A binder for this site on the ribosomal silencing factor RsfS from Halorhodospira has to deal with two kinds of chemistry at once. Aromatic and aliphatic side chains, which tend to avoid water, lie beside acidic groups that are costly to bury without a polar partner.

The target sequence is: MVVEELEQRIRESLDAIKAQDTVAIDVRGRTPVTDLIVVTTGTSRRHVHAVARNLVDEAKAVGLPPLGVEGDEPNSEWVLIDLGDAVVHVMTQESRDFYRLERMWEMDEACASTSSQ

The starting minibinder, 68 residues long, is: ESYSARLNEKIEALRGIDDKAEIERRAAEIFEEVARKIRREESPEEAEKRIRLLKHRGEFLTFAIINQ

A model of the two together, with the target as the first chain:
């Protein structure tokens, strides 16, 4: 499955359960961990859990069971789902604003904060 | 209690250190400590699956702290 198809399937799953503000970042050539990082927002801790569970269930149904899931707990504000070629972060808005993870891979050089000189 | 919650707590405690390399080094030590615990408590196959994902989480937490 090519990365673009994987992204589309992930986005469809997230949209179907009304996750918000989904960003997908192609990280091939930047880290060996995975090919795609997806960050999405649940509207509450309960919604985060529901989004994560729905994504896991749909992945299993299409024959792509997740390699792992972390933080999948009823009150979690941040769940990670490892699909092998993609890692999906499901977060509350508060967590997302606090950590700003998507900037790690999409920031331009001025925003990289590699130097305060 | 989940390993991710433990990792989050320990890495979050690194806020306030000015030196990026020091944060990275300490975060790596914390991750290895959690990884050793996982290897003691889980089967080898399950441990490696969990460690892979926790390493990914640790890298994002470290990035977030450095760029705060």
């Amino acid at each position: 499955m090519v990365v673009e198809e994987l992204e589309q399937r992930i986005r469809e799953s997230l949209d179907a359960i009304k996750a918000q503000d989904t960003v997908a970042i192609d990280v091939r050539g930047r880290t060996p961990v995975t090919d795609l990082i997806v960050v999405t927002t649940g509207t509450s801790r309960r919604h985060v859990h529901a989004v994560a569970r729905n994504l896991v269930d749909e992945a299993k149904a299409v024959g792509l069971p997740p390699l792992g899931v972390e933080g999948d707990e009823p009150n979690s504000e941040w769940v990670l789902i490892d699909l092998g070629d993609a890692v999906v972060h499901v977060m509350t808005q508060e967590s997302r604003d606090f950590y700003r993870l998507e900037r790690m891979w999409e920031m331009d050089e001025a925003c990289a904060s590699t130097s305060s000189q | 209690e989940s390993y991710s919650a433990r990792l989050n707590e320990k890495i979050e405690a690194l806020r306030g250190i000015d030196d990026k390399a020091e944060i990275e080094r300490r975060a790596a030590e914390i991750f290895e400590e959690v990884a050793r615990k996982i290897r003691r408590e889980e089967s080898p196959e399950e441990a490696e699956k969990r460690i892979r994902l926790l390493k990914h989480r640790g890298e994002f937490l470290t990035f977030a702290i450095i760029n705060q």

The binder's third helix makes most of the contacts, running from the target's Glu70 and Asp82 across Leu80 and Trp78 to Tyr99 and Met104. Each design below makes substitutions in the template, meaning the best binder so far, and is compared with it. All structures and outcomes here come from computation, and none has been measured in an experiment.

## Design 1: S2F and R50L

The binder's Ser2, in helix 1, hydrogen bonds to the target's Glu73, while Arg50, in helix 3, forms a salt bridge with the target's Glu70. According to the prediction, the S2F/R50L variant binds worse than the template. It cannot be placed reliably on the target, so its contacts are unknown. Both substitutions take a polar partner away from a carboxylate, a plausible cost, but their effects cannot be separated.

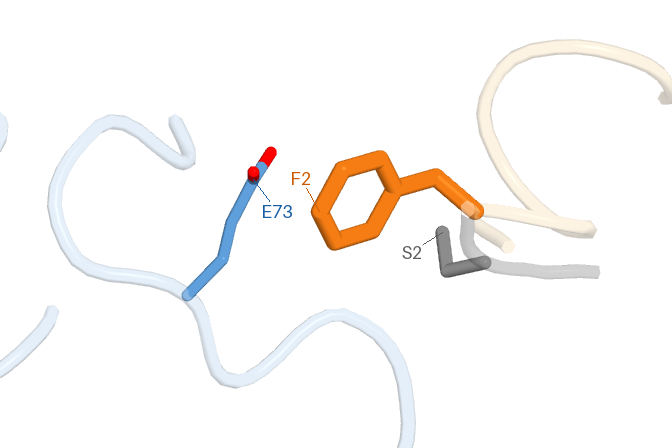
S2F near the target's Glu73, with the old side chain in gray, the new one in orange and the target in blue. Here and below, any dashes link polar atoms that lie close in one sampled model; the description keeps to bonds found in a majority of the models.

## Design 2: A64N

Ala64, late in the binder's helix 3, rests against the target's Tyr99. For the A64N variant, predicted binding strength stays about the same, and the template is kept. The asparagine hydrogen bonds to the backbone of Tyr99, but the binder's Glu12, Arg15 and Phe60 lose their respective contacts with the target's Tyr99, Phe98 and Trp78. The gain and the losses may cancel.

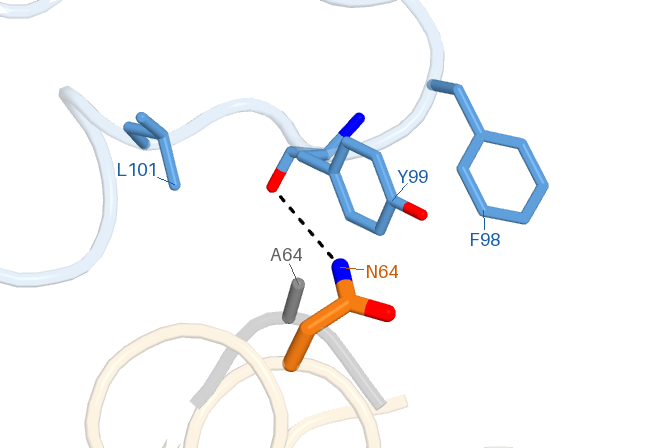
A64N with the target's Phe98, Tyr99 and Leu101.

## Design 3: R52W

The binder's Arg52, in helix 3, pairs with the target's Asp82 and hydrogen bonds to the backbone of its Val33. R52W is predicted to compromise affinity. No dependable bound structure emerges, but tryptophan lacks arginine's charge and flexible reach, so losing those polar links is a likely cause.

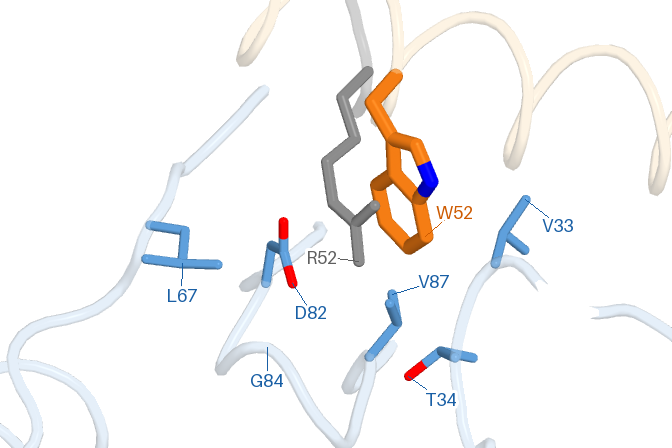
R52W among target residues including Val33, Leu67, Asp82 and Val87.

## Design 4: R57K and F60V

In the binder's helix 3, Arg57 lies against the target's Leu80 and hydrogen bonds to the backbone of its Glu70 and Trp78. One turn along, Phe60 meets the target's Trp78, His89, Leu101, Met104 and Trp105. When R57K and F60V are modeled together, the complex is greatly stabilized, and this design becomes the template.

Lys57 gives up the backbone bonds and lies along the target's Trp78 and Leu80, while Val60 still reaches its Trp78, Leu101 and Met104. The binder's His56 now settles against the target's His89 and Trp105, both former neighbors of the phenylalanine. A smaller side chain may let the helix seat more comfortably, though neither substitution can be credited alone.

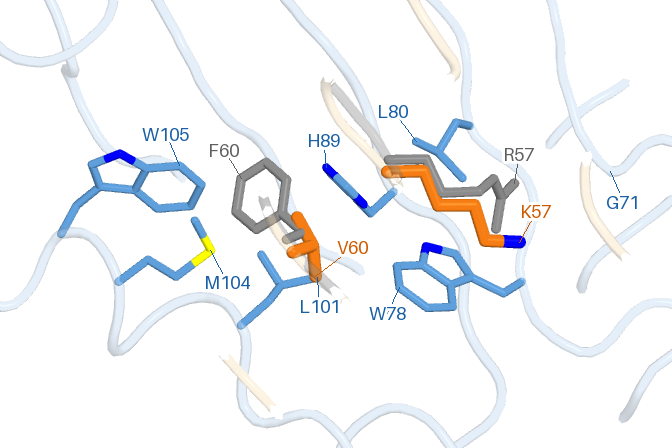
R57K and F60V with target residues including Trp78, Leu80, His89, Met104 and Trp105.

## Design 5: S4Y

Ser4, in the binder's helix 1, only grazes the target's Glu70 and Gly71. The S4Y variant is predicted to bind worse than the template. The tyrosine presses against Glu70, and the binder's Leu54 loses contact with that glutamate. The binder's Arg52 gains a hydrogen bond to the target's Gly84 backbone, but crowding around Glu70 may outweigh it.

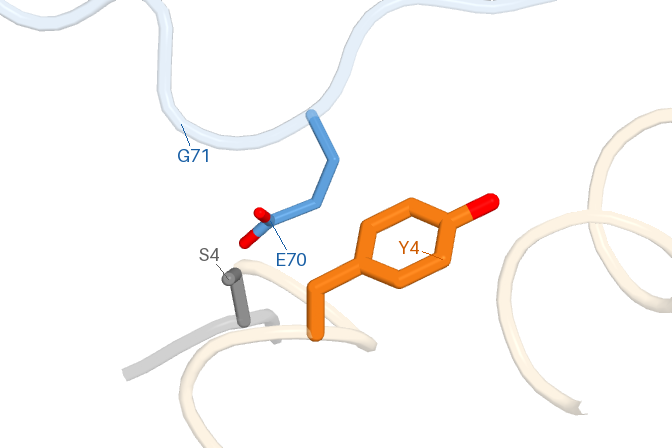
S4Y beside the target's Glu70 and Gly71.

## Design 6: E1S

Glu1, at the binder's amino terminus, has no lasting contact with the target. With E1S, the computed strength of binding grows, and the substitution joins the template. Ser1 hydrogen bonds to the target's Glu70. The likely benefit is that a small hydrogen bond donor replaces a negative charge near an acidic surface.

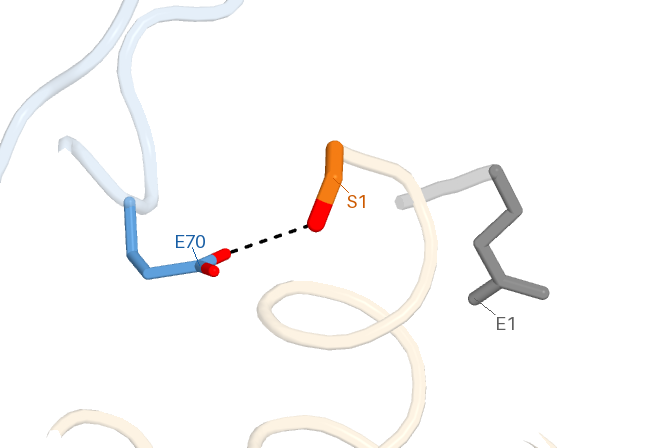
E1S and the target's Glu70, with the old binder laid onto the new pose.

## Design 7: S4L and E32L

The binder's Ser4 sits at the fringe of the target's Glu70 and Gly71, and its Glu32, in helix 2, makes no regular contact. Together, S4L and E32L severely compromise predicted affinity. Leu4 leans on Glu70, Leu32 finds no steady partner, and the binder's Leu53 loses touch with the target's Gly68. Bulk at position 4 is a reasonable suspect, as with tyrosine, but E32L could also contribute.

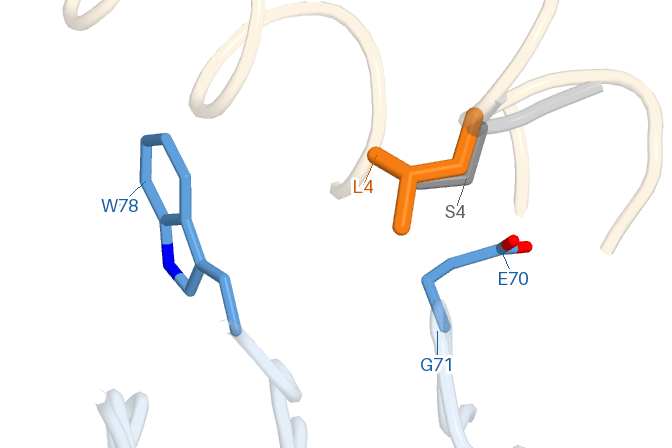
S4L with the target's Glu70, Gly71 and Trp78.

## Design 8: N8R

Asn8, in the binder's helix 1, brushes the target's Trp78 and Tyr99. When N8R is modeled, the complex is destabilized. The arginine forms a salt bridge with the target's Glu77, but the binder's His56 loses contact with the target's Trp105, and the binder's Asn67 backbone no longer bonds to the target's Arg103. Reaching the new partner may disturb the fit elsewhere.

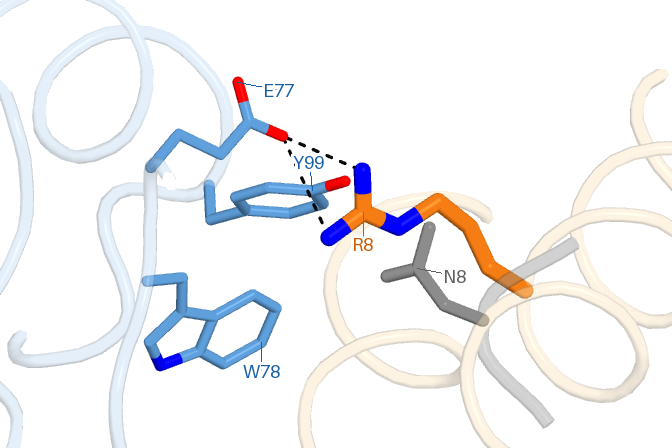
N8R with the target's Glu77, Trp78 and Tyr99.

## Design 9: K49E

The binder's Lys49, in helix 3, makes glancing contact with the target's Leu67. According to the prediction, the K49E variant binds less well than the template. The glutamate rests against Leu67 but comes close to the target's Asp82, and the binder's His56 loses contact with the target's Trp105. Reversing the charge beside an acidic patch probably costs more than the added packing returns.

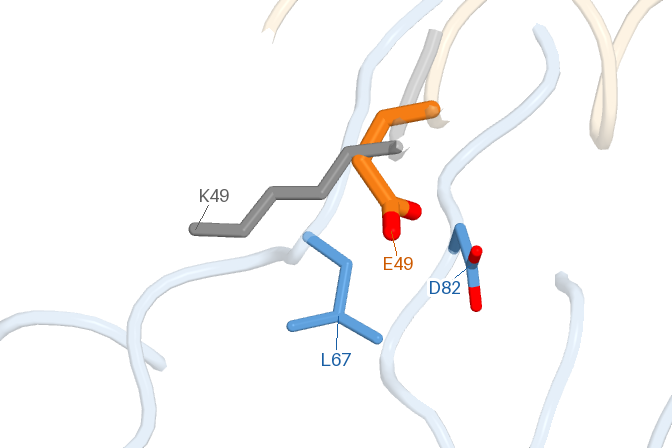
K49E with the target's Leu67 and Asp82.

## Design 10: N8T and L54I

The binder's Asn8 lightly contacts the target's Trp78 and Tyr99, while Leu54, in helix 3, sits against the target's Glu70. For the N8T/L54I variant, predicted binding persists at about the same strength, so the template stays. Thr8 skims Tyr99, and Ile54 keeps the Glu70 contact. Both substitutions roughly preserve size and polarity, which may be why the pair is tolerated.

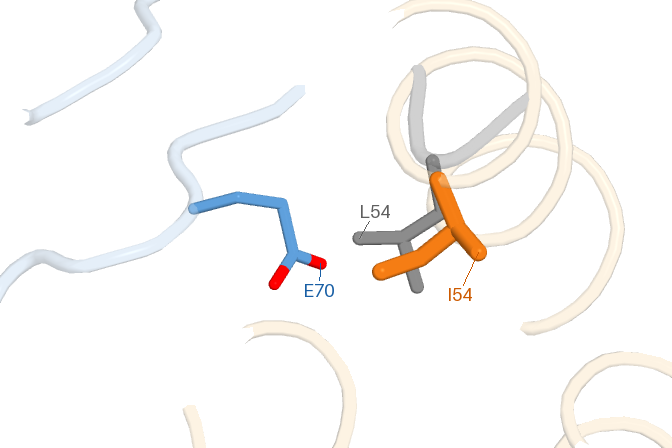
L54I beside the target's Glu70.

## Design 11: L61I

Leu61, in the binder's helix 3, nestles against the target's Trp78 and Tyr99. L61I boosts predicted affinity and is carried forward. The isoleucine touches the same aromatic residues, while the binder's Asn67 backbone loses its bond to the target's Arg103. These contacts do not explain the gain, although branching closer to the backbone might fit the rings more snugly.

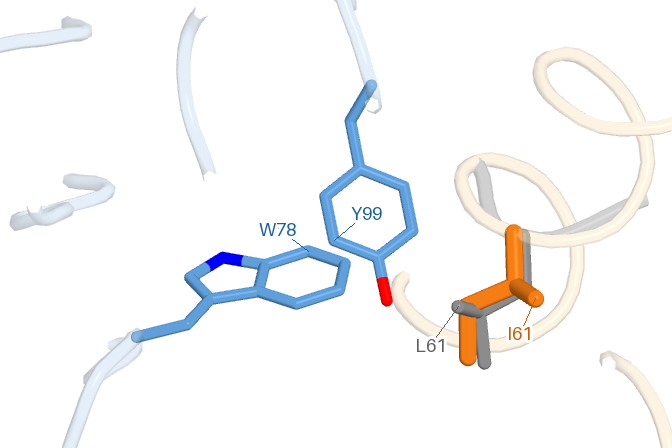
L61I with the target's Trp78 and Tyr99.

## Design 12: S4Y and Q68N

The binder's Ser4 still grazes the target's Glu70 and Gly71, and its last residue, Gln68, has no stable contact in this template. When S4Y and Q68N are modeled, the complex is strongly destabilized. Tyr4 again meets Glu70 as the binder's Leu54 loses it, and Asn68 only just reaches the target's Arg100. The pattern recalls the earlier tyrosine variant, but this pair alone cannot assign the cost.

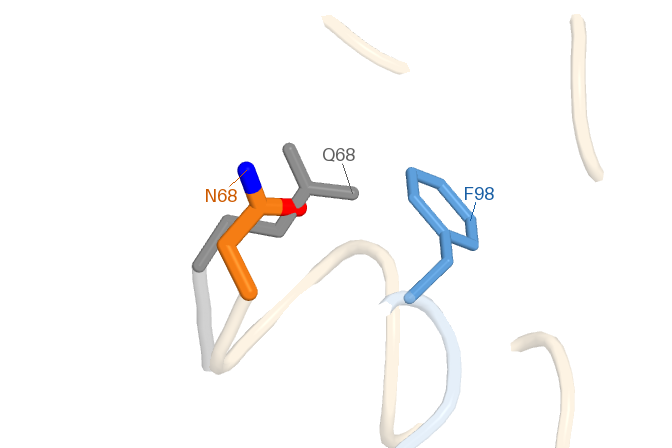
Q68N near the target's Phe98.

## Design 13: S4Y

Here the binder's Ser4, at the edge of the target's Glu70 and Gly71, is replaced alone in the current template. The S4Y variant is predicted to bind far worse, so a large loss does not require Q68N. With the ring against Glu70, the binder's Ser1 hydrogen bond, Arg50 salt bridge and Leu53 contact with that glutamate all disappear. The binder's Lys57 pairs with it instead, apparently a poor exchange for the disrupted network.

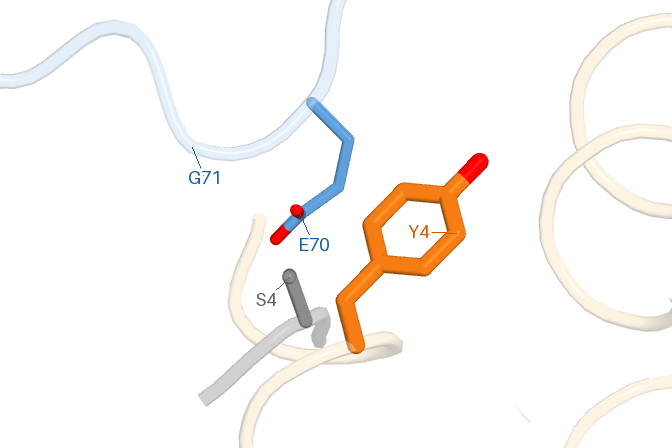
S4Y with the target's Glu70 and Gly71.

## Design 14: N8R and K49E

In this template the binder's Asn8 hydrogen bonds to the target's Tyr99, and its Lys49 brushes the target's Leu67. For the N8R/K49E variant, computed binding strength shrinks. Arg8 trades Tyr99 for a salt bridge with the target's Glu77, while Glu49 lies against the target's Leu67 and Gly68, near its negative Asp82. The binder's Ser1 also loses its bond to the target's Glu70. Each substitution was unfavorable alone on the previous template, so both may contribute.

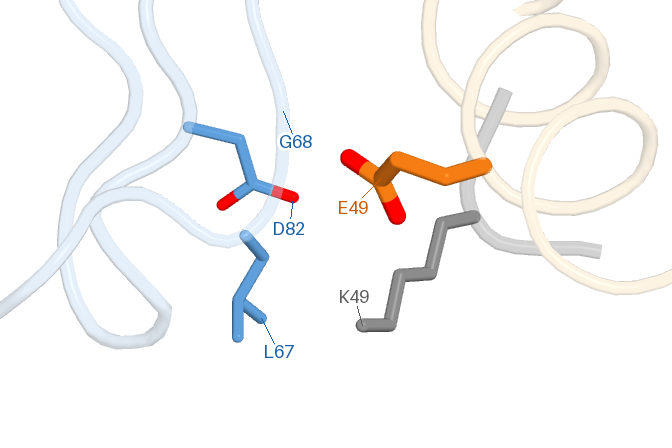
K49E with the target's Leu67, Gly68 and Asp82.

## Design 15: S1R

The binder's Ser1 hydrogen bonds to the target's Glu70 and, through its own backbone, to the target's Glu73. S1R is predicted to compromise affinity sharply. Despite its positive charge, the arginine finds no lasting contact. Glutamate found none here either, suggesting that a short, well-placed donor matters more at this position than charge of either sign.

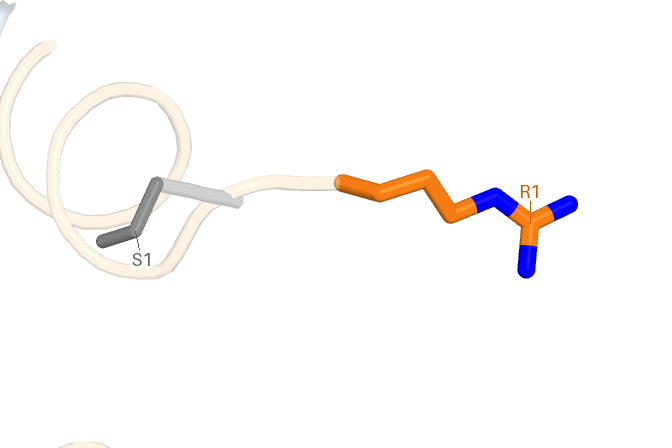
S1R, with the old binder laid onto the new pose and no target residue close enough to be drawn.

## Design 16: K49E

The binder's Lys49, in light contact with the target's Leu67, now changes alone in the current template. When K49E is modeled, the complex is destabilized. Glu49 only grazes Leu67, with no close approach to the target's Asp82 this time, and the binder's Ser4 gains packing and a hydrogen bond with the target's Glu70. The contacts do not account for the loss, but longer-range repulsion from the acidic surface would fit every K49E design.

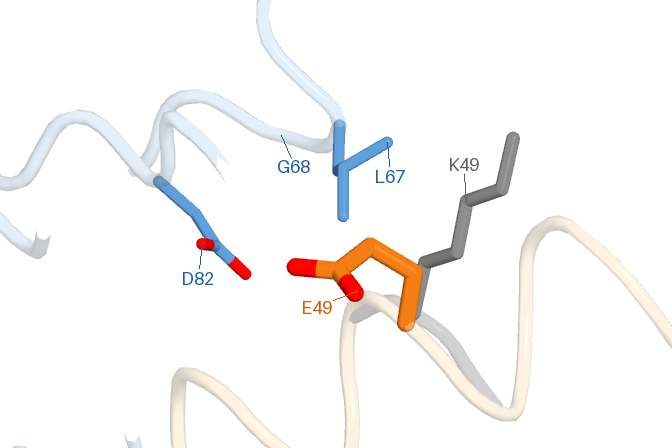
K49E near the target's Leu67, Gly68 and Asp82.

## Design 17: K57L

The binder's Lys57 stretches along the target's Trp78 and Leu80. According to the prediction, the K57L variant binds worse than the template. Leucine keeps the same partners, so the contacts offer no clear explanation. Lysine may suit this spot because it combines a hydrocarbon stem for packing with a charged tip compatible with water and nearby acids.

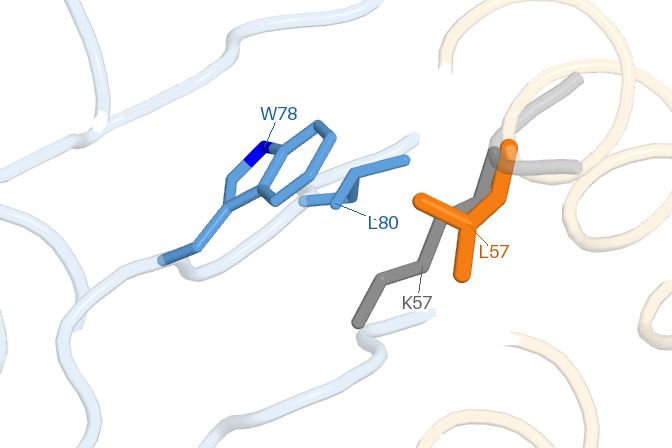
K57L with the target's Trp78 and Leu80.

## What this target wants from a binder

The best binder is design 11, which carries E1S, R57K, F60V and L61I and is predicted to bind far better than the start, with a confidently modeled interface.

Its sequence is: SSYSARLNEKIEALRGIDDKAEIERRAAEIFEEVARKIRREESPEEAEKRIRLLKHKGEVITFAIINQ

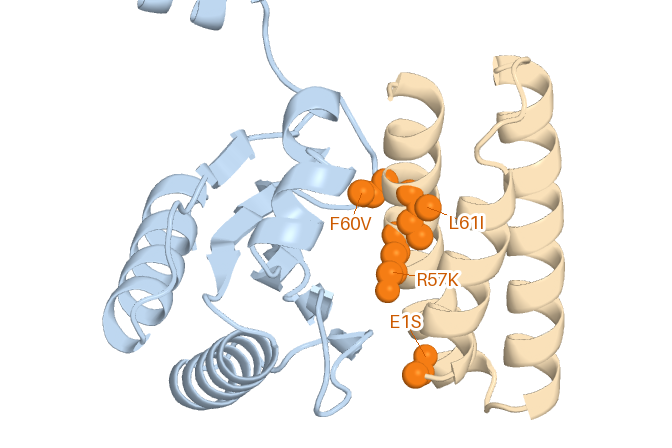
The whole final complex, with the target in pale blue, the binder in pale orange and the side chains that differ from the start as orange spheres.

The predictions favor a helix that lays modestly sized hydrophobic side chains on the target's nonpolar surface. The binder's Leu53 covers the strands around the target's Leu80, while its Val60, Ile61, Phe63 and Ala64 meet the region around the target's Trp78, Tyr99 and Met104. The binder's His56 adds a hydrogen bond to the target's His89. Isoleucine is preferred over leucine at position 61, and lysine over leucine at 57. Valine at 60 is supported only in combination with that lysine.

Around this core, the predictions favor well-placed polar partners on the binder: Ser1 and Arg50 for the target's Glu70, Arg52 for its Asp82, and Asn8 and Glu12 for its Tyr99. They also favor keeping a small serine at binder position 4 and a lysine at 49, though both make little direct contact. The changes they argue against are bulk at 4, long charged side chains at 1, arginine at 8, a negative charge at 49 and tryptophan at 52. In these models, a new contact often brings no benefit when existing ones are lost along with it.